User: The target is a thiamine-binding protein domain-containing protein from the Terrabacteria group, possibly just one domain of it.

Target sequence: MGLLSRPQTGGLRGNRTVVNTCRVEFVIEPFSDGQPGAHVLAGISAIEAQGLMVAMGPFGSVVEGPTEAVSDAISSMVKSAMADGANRVLVEVTTAP

Starting minibinder: QSYRRRAKQRMRRVLGWIREHGPPPEYTDESFVEALRRKLERLPGYSPEDEEEVDRLLRRFRELLRALDEDPEEYERIFEELREELQ

A model of the two together, with the target as the first chain:
Amino acid sequence: MGLLSRPQTGGLRGNRTVVNTCRVEFVIEPFSDGQPGAHVLAGISAIEAQGLMVAMGPFGSVVEGPTEAVSDAISSMVKSAMADGANRVLVEVTTAP
Amino acid sequence: QSYRRRAKQRMRRVLGWIREHGPPPEYTDESFVEALRRKLERLPGYSPEDEEEVDRLLRRFRELLRALDEDPEEYERIFEELREELQ
């Protein structure tokens, strides 16, 4: 949310360069009907440790921000989730509006 | 694990979300159901043979969402039917 409003960087080249941002929607399986399992919490915590906010939605968890930062956080999320028992991680990356 | 099992898992999660939160305000009922359809069609193992059952279940979700705003008794009936079908 606030990350999408960050000032641009790199304006010395191209005059109108805007920080590239993305939206990632992700799901960490297996699901449980209740409290998230350790693998889900580990994945979310790995993203939050990078300073990004994770929002929860109907189709999965969402993180938005500068593409470099989000990409790094997703890498950490996958590692942590798989280490704690995830058997599948679905990730969809799109441009942020 | 078959496509049908994966699809039911995803739909159960969405059903629970609707129960707890309603659809996110940025969606219309139609756009929410369309978003769900796209998620289901991108799951591993989706094939043309699954289309009819997916369409049927998505129609039930659309009816659920409409009833949420209009008819609490109908909402509860559809919710229970979906919960049973998605086990």
């Amino acid at each position: 949310m606030g990350l999408l409003s960050r000032p641009q960087t790199g304006g010395l080249r191209g005059n109108r360069t805007v920080v590239n941002t993305c939206r990632v929607e992700f799901v960490i399986e297996p699901f449980s009907d209740g409290q998230p399992g350790a693998h889900v919490l580990a994945g979310i915590s790995a993203i939050e440790a990078q300073g990004l906010m994770v929002a929860m939605g109907p189709f999965g968890s969402v993180v938005e921000g500068p593409t470099e930062a989000v990409s790094d956080a997703i890498s950490s999320m996958v590692k942590s989730a798989m280490a704690d028992g995830a058997n599948r991680v679905l990730v969809e990356v799109t441009t942020a509006p | 694990q078959s496509y049908r099992r994966r699809a039911k898992q995803r739909m159960r999660r969405v059903l629970g979300w609707i129960r707890e939160h309603g659809p996110p305000p940025e969606y219309t009922d139609e756009s929410f159901v369309e978003a769900l359809r796209r998620k289901l069609e991108r799951l591993p193992g989706y094939s043309p043979e699954d289309e009819e059952e997916v369409d049927r279940l998505l129609r039930r979700f659309r009816e659920l969402l409409r009833a949420l705003d209009e008819d609490p008794e109908e909402y509860e009936r559809i919710f229970e039917e979906l919960r049973e079908e998605l086990q």

Where do they meet?

Model: On the target, the site spans strand residues Glu25, Val27, Glu29, Met56, Gly57, Arg88, Leu90 and Glu92, and loop residues Phe31, Ser32, Asp33, Pro58 and Phe59. The binder gathers side chains from its first two helices and the loop between them around target Pro58 and Phe59. Every structure and binding verdict here is a prediction from modelling, not a measurement. Each mutant is compared with the template, the best design up to that point.

User: Do valine in place of Trp17 and threonine in place of Pro44 improve predicted binding?

Model: No, they make it worse. In the binder's first helix, Trp17 covers target Met56, Gly57 and Pro58, whereas valine only grazes Pro58. In a binder loop, Pro44 rests against target Arg88, while threonine just brushes Arg88 and Leu90. Both contacts thin out, so either mutation could be responsible.

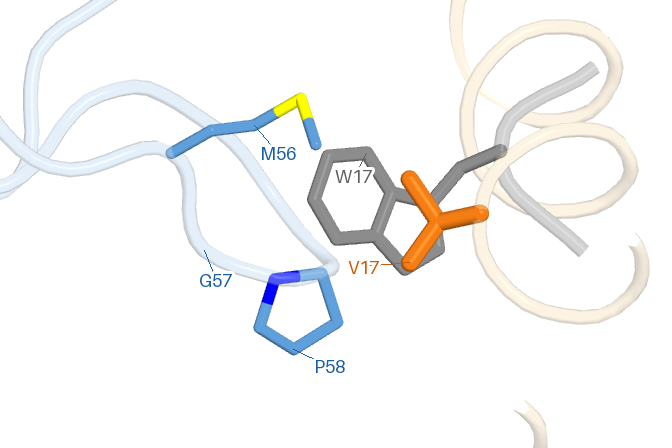
Valine in place of Trp17 near target Met56, Gly57 and Pro58, with the old side chain gray, the new one orange and target residues blue. Throughout, dashed lines are the polar contacts of just the one model drawn; some don't hold up in repeat predictions, and the text doesn't count them.

User: Compare the template with a mutant carrying isoleucine in place of Val14 and phenylalanine in place of Pro24. Which is predicted to bind more tightly?

Model: The template. In the first helix, isoleucine keeps valine's contact with target Phe59 and adds Pro58. But the binder's loop residue Pro24 lies against that same proline, and phenylalanine finds no lasting contact. That loss may outweigh the gain, though neither mutation is tested alone.

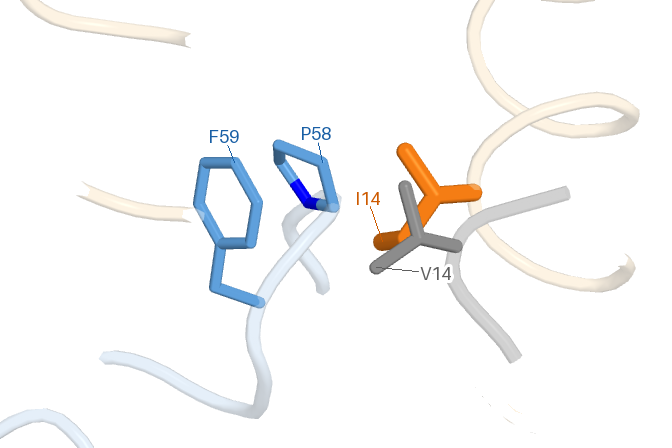
Isoleucine in place of Val14, with target Pro58 and Phe59.

User: Would valine in place of Ala35 be preferred for engaging the target?

Model: No, neither is predicted to bind better. Both side chains touch target Phe59 from the binder's second helix, and the extra bulk finds no new partner.

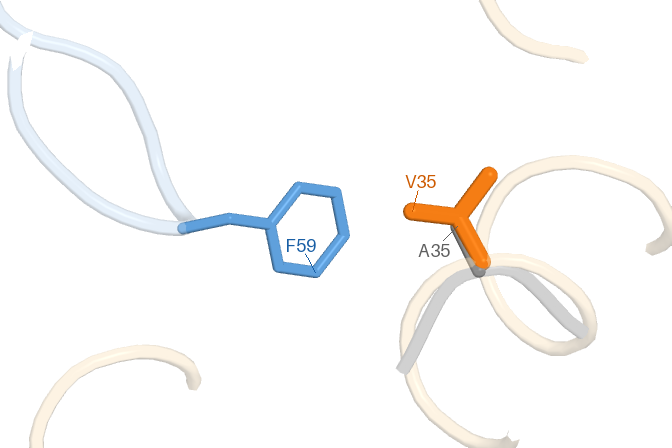
Valine in place of Ala35, with target Phe59.

User: Does tyrosine in place of Arg10 improve predicted binding?

Model: Yes. From the first helix, arginine only skims target Val27, Phe31 and Phe59. Tyrosine settles against both phenylalanines and hydrogen-bonds to the Phe59 backbone, so a ring with a polar tip seems well matched to this aromatic patch. Binder Arg6 also gains a salt bridge to target Glu29, while binder Trp17 loses touch with target Met56. This mutant becomes the template.

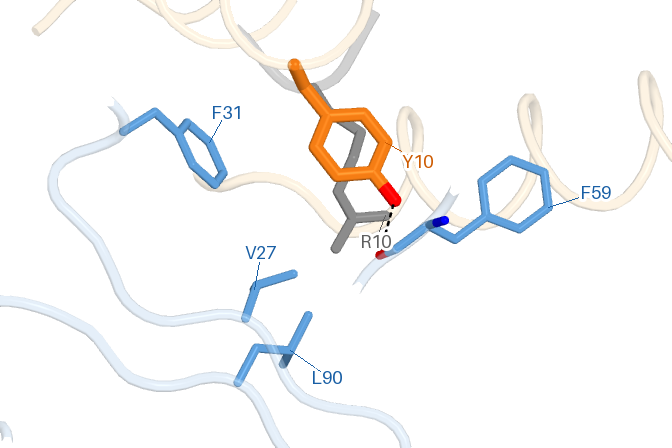
Tyrosine in place of Arg10, with target Val27, Phe31, Phe59 and Leu90.

User: Which binds more tightly in the models, this template or a mutant with only valine in place of Trp17?

Model: The template. Tryptophan here hydrogen-bonds to the backbone of target Met56 and Gly57 and lies over Gly57 and Pro58. Valine retains only Pro58, probably because it is too short to span this stretch and has no side-chain donor.

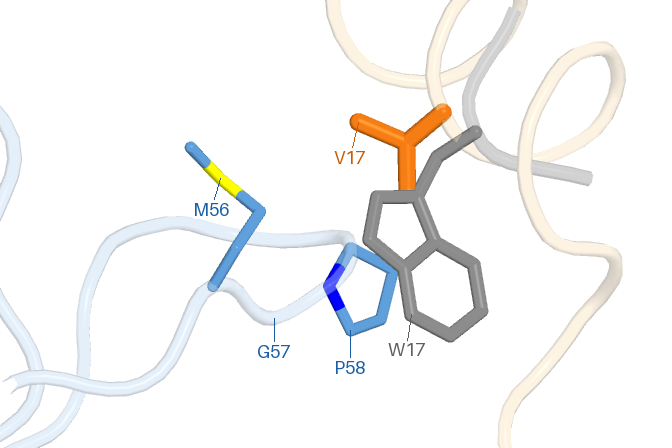
Valine in place of Trp17, with target Met56, Gly57 and Pro58.

User: Would arginine in place of Gln9 be preferred over the template?

Model: No, the template is predicted to bind better. Both residues lean on target Phe31 from the first helix, so the contacts don't explain the drop.

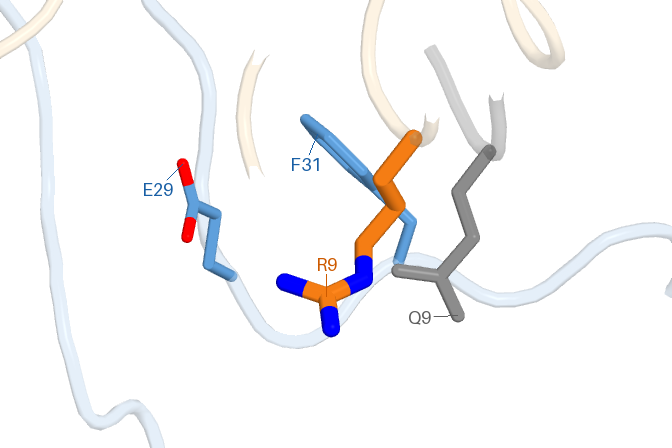
Arginine in place of Gln9, with target Glu29 and Phe31.

User: Does arginine in place of Lys8 help?

Model: No, the prediction is roughly neutral. This first-helix position keeps its positive charge, and neither side chain engages the target steadily.

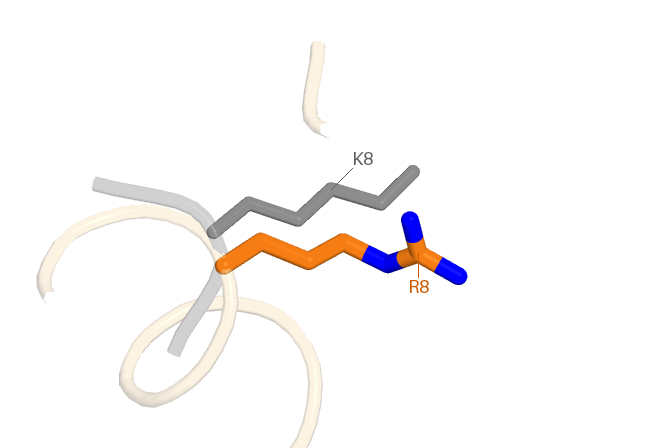
Arginine in place of Lys8, with no target residue close enough to draw.

User: Take tyrosine in place of Lys39 with serine in place of Arg42. Is the mutant or the template expected to bind more tightly?

Model: The template, by a wide margin. In the second helix, Lys39 forms salt bridges with target Glu25 and Glu92 and touches Phe59, while Arg42 also pairs with Glu92. The mutant cannot be placed reliably on the target, so its contacts are unknown. Removing both positive charges from beside the glutamates is a plausible cause, but their shares can't be separated.

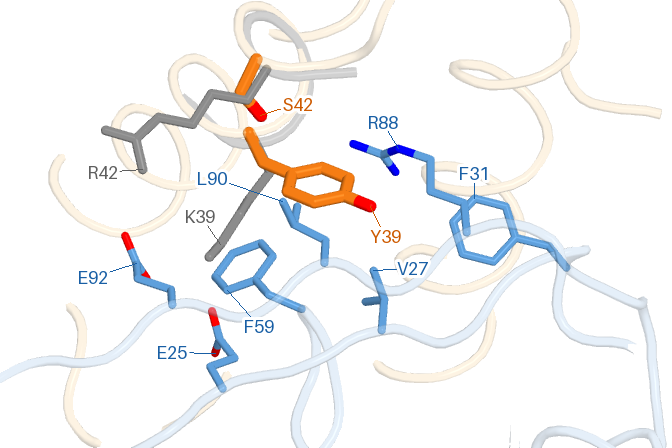
Tyrosine in place of Lys39 and serine in place of Arg42, laid onto the template's pose near target Glu25, Phe59 and Glu92.

User: Would tyrosine in place of Gln9 be preferred?

Model: No, the template's predicted binding is better. Tyrosine keeps the contact with target Phe31, adds Ser32, and hydrogen-bonds to the backbone of Ser32 and Asp33. However, binder Arg6 now sits near the like-charged target Arg88. That repulsion may contribute, and extra contacts evidently don't guarantee a gain.

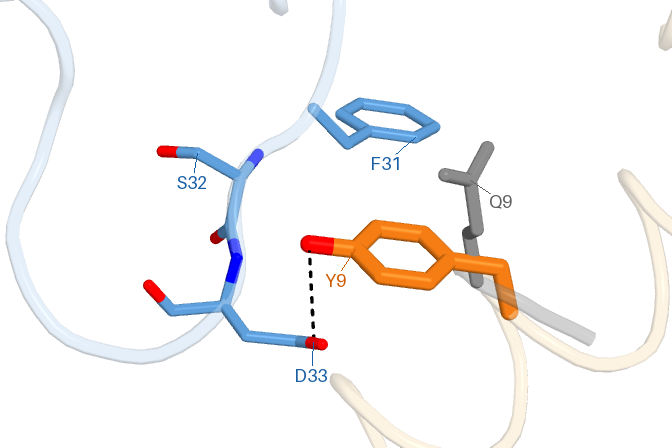
Tyrosine in place of Gln9, with target Phe31, Ser32 and Asp33.

User: Do valine in place of Tyr10 and lysine in place of Leu43 improve predicted binding?

Model: No, they weaken it. Valine gives up tyrosine's hydrogen bond and its contacts with target Phe31 and Phe59. Loop position 43 stays marginal, trading a faint touch of target Arg88 for one of Leu90. Binder Tyr27 and Pro44 also lose their contacts. The missing ring is the likelier cause, though this pair can't establish that.

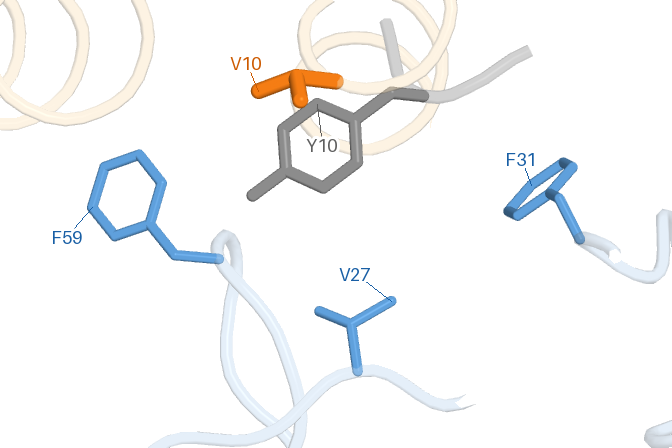
Valine in place of Tyr10, with target Val27, Phe31 and Phe59.

User: With tyrosine in place of Trp17, which is predicted to bind more tightly, mutant or template?

Model: The mutant, which becomes the template. Tyrosine lacks tryptophan's backbone hydrogen bonds but lies across target Met56, Gly57 and Pro58, and binder Arg13 gains contact with target Gly60. Taken with the valine result, this suggests that a flat ring covering the stretch matters more than those hydrogen bonds.

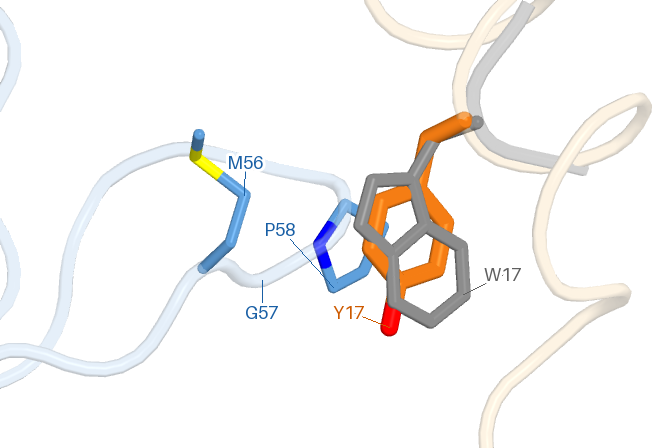
Tyrosine in place of Trp17, with target Met56, Gly57 and Pro58.

User: Would a mutant with arginine in place of Tyr10 and lysine in place of Pro24 be preferred?

Model: No, the template is predicted to bind far better. Arginine only grazes target Phe59, and lysine exchanges proline's contact with target Pro58 for a glancing one with Met56. Salt bridges from binder Arg6 and Arg12 to target Glu29 and Asp33 vanish too. Flexible, charged side chains seem poor substitutes for rings against these nonpolar residues.

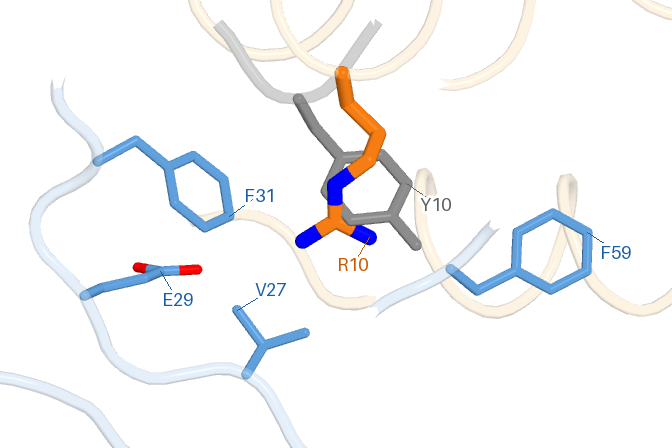
Arginine in place of Tyr10, with target Val27, Glu29, Phe31 and Phe59.

User: Do glutamate in place of Tyr10 and arginine in place of Tyr17 improve predicted binding?

Model: No, they make it much worse. The rings covering target Phe31, Phe59 and the stretch from Met56 to Pro58 are both gone, and modelling yields no trustworthy arrangement of the complex. Charges probably suit these largely nonpolar surfaces badly, but neither mutation can be singled out.

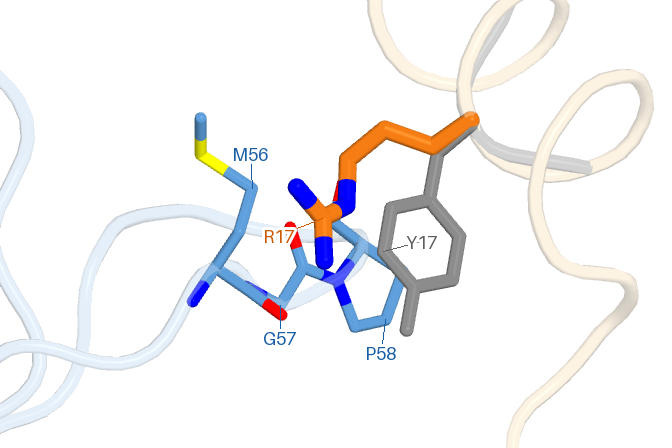
Arginine in place of Tyr17, laid onto the template's pose near target Met56, Gly57 and Pro58.

User: Compare valine in place of Tyr10, on its own, with the template. Which is expected to bind more tightly?

Model: The template. Valine holds no lasting contact where tyrosine meets target Phe31 and Phe59, and binder Arg6 ends up near the positive target Arg88. This mutation is therefore enough to lower predicted binding, presumably through the lost ring and hydrogen bond.

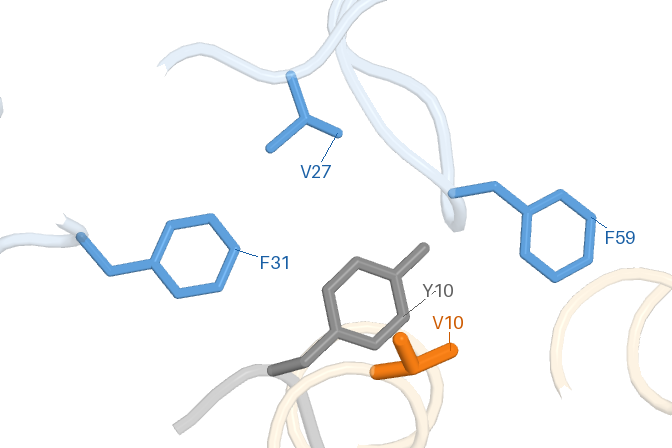
Valine in place of Tyr10, with target Val27, Phe31 and Phe59.

User: Would glutamate in place of Ala35 with leucine in place of Arg42 be preferred?

Model: Yes, this mutant is predicted to bind better and becomes the template. Leucine gives up arginine's salt bridge to target Glu92, but nestles against target Leu90 and hydrogen-bonds to Arg88 through its backbone. Binder Arg38 now pairs with Glu92. Glutamate keeps alanine's contact with target Phe59, although it lies near the like-charged Glu25 and Glu92. The new nonpolar contact and replacement salt bridge may outweigh that repulsion, but neither mutation can take the credit alone.

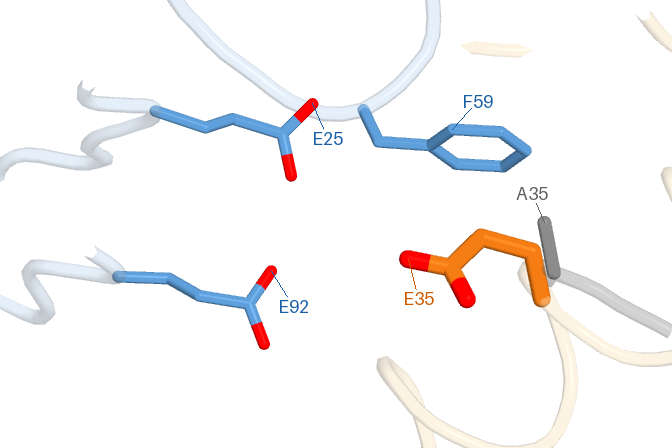
Glutamate in place of Ala35, with target Glu25, Phe59 and Glu92.

User: Does tyrosine in place of Leu57 improve predicted binding?

Model: No, it's about neutral. The position is in the binder's third helix, where neither residue has a steady partner on the target.

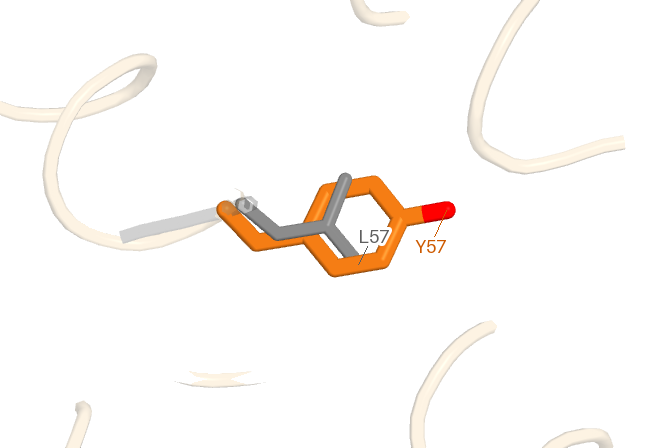
Tyrosine in place of Leu57, with no target residue close enough to draw.

User: Which is predicted to bind more tightly, the template or a mutant with alanine in place of Gln9 and arginine in place of Glu74?

Model: Neither; they look equivalent. Alanine still touches target Phe31 but loses the hydrogen bond glutamine makes to its backbone in this template. Binder Arg12 gains nonpolar contact with target Asp33, and position 74, in the fourth helix, has no lasting contact either way. The hydrogen bond appears dispensable, so the template stays.

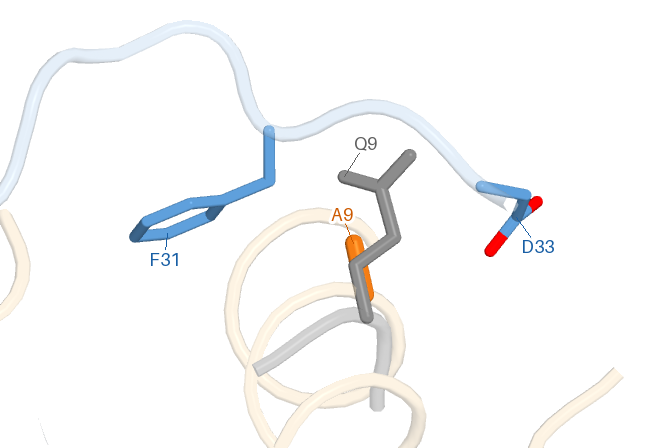
Alanine in place of Gln9, with target Phe31 and Asp33.

User: Would aspartate in place of the binder's Arg59 be preferred?

Model: No, the predictions favor neither. The charge reverses, but this third-helix position doesn't engage the target in either form.

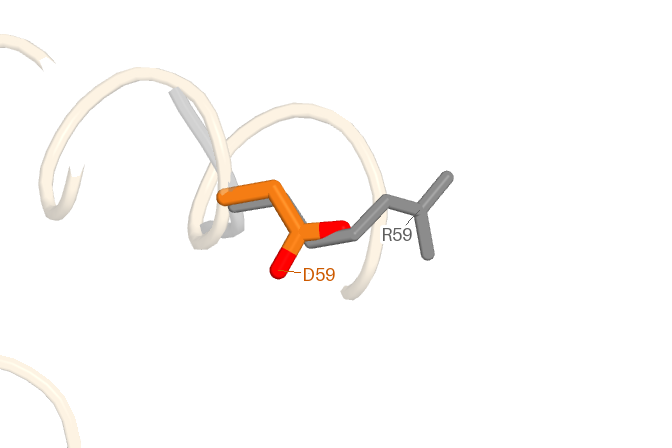
Aspartate in place of binder Arg59, with no target residue close enough to draw.

User: Does leucine in place of Tyr10 improve predicted binding?

Model: No, it makes it far worse. Leucine only brushes target Phe59, losing the Phe31 contact and the hydrogen bond, and binder Leu42 comes away from target Leu90. Hydrophobicity alone seems insufficient here, though no mutant separates the value of tyrosine's ring from that of its hydroxyl.

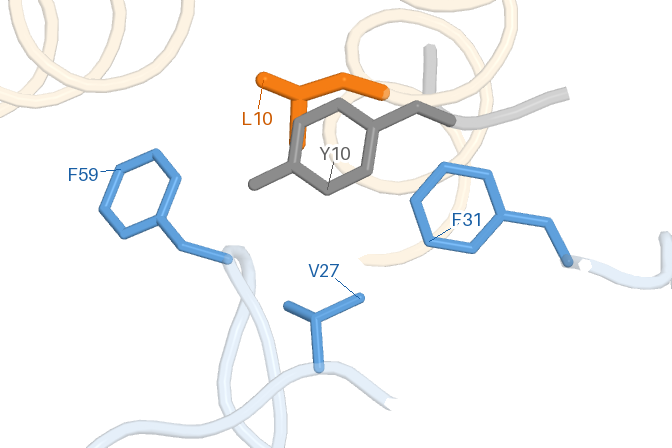
Leucine in place of Tyr10, with target Val27, Phe31 and Phe59.

User: Which design comes out best overall?

Model: The one with tyrosine in place of both Arg10 and Trp17, glutamate in place of Ala35 and leucine in place of Arg42. It is predicted to bind far better than the starting design, with a confidently modelled interface.

Final sequence: QSYRRRAKQYMRRVLGYIREHGPPPEYTDESFVEELRRKLELLPGYSPEDEEEVDRLLRRFRELLRALDEDPEEYERIFEELREELQ

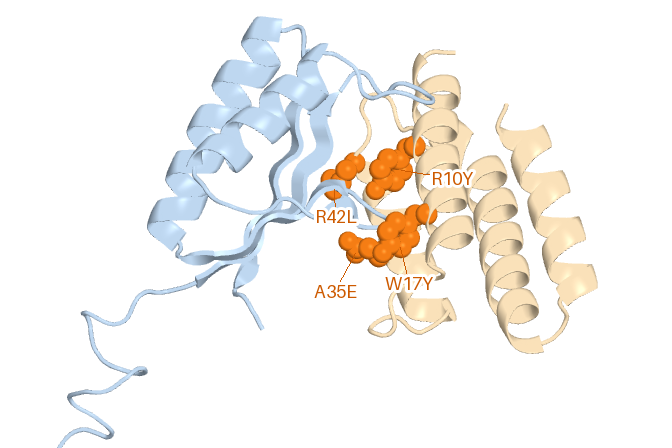
The whole final complex, with the target pale blue, the binder pale orange and side chains that differ from the start as orange spheres.

User: So what does this target want from a binder?

Model: The predictions favor a largely nonpolar cradle around target Phe31, Pro58 and Phe59. Tyrosine at binder position 10 meets both phenylalanines and hydrogen-bonds to the Phe59 backbone. Position 17 does best with a ring over target Gly57 and Pro58, tyrosine ahead of tryptophan. Binder Val14, Pro24, Tyr27, Phe32 and Leu36 complete the cradle, though none is tested alone.

Around it, the favored design answers the target's acids with positive side chains: binder Lys39 for Glu25 and Glu92, Arg38 for Glu92, Arg6 for Glu29 and Arg12 for Asp33. Leucine at position 42 meets target Leu90, with its benefit seen only alongside binder Glu35.

The predictions argue against aliphatic or charged residues at position 10, valine at 17, arginine or tyrosine at 9, and stripping the positive charge from 39 and 42 together. Replacing Pro24 also fares badly, though only in double mutants. The mutations tried at binder positions 8, 57, 59 and 74, which lack steady target contact, offer no predicted gain.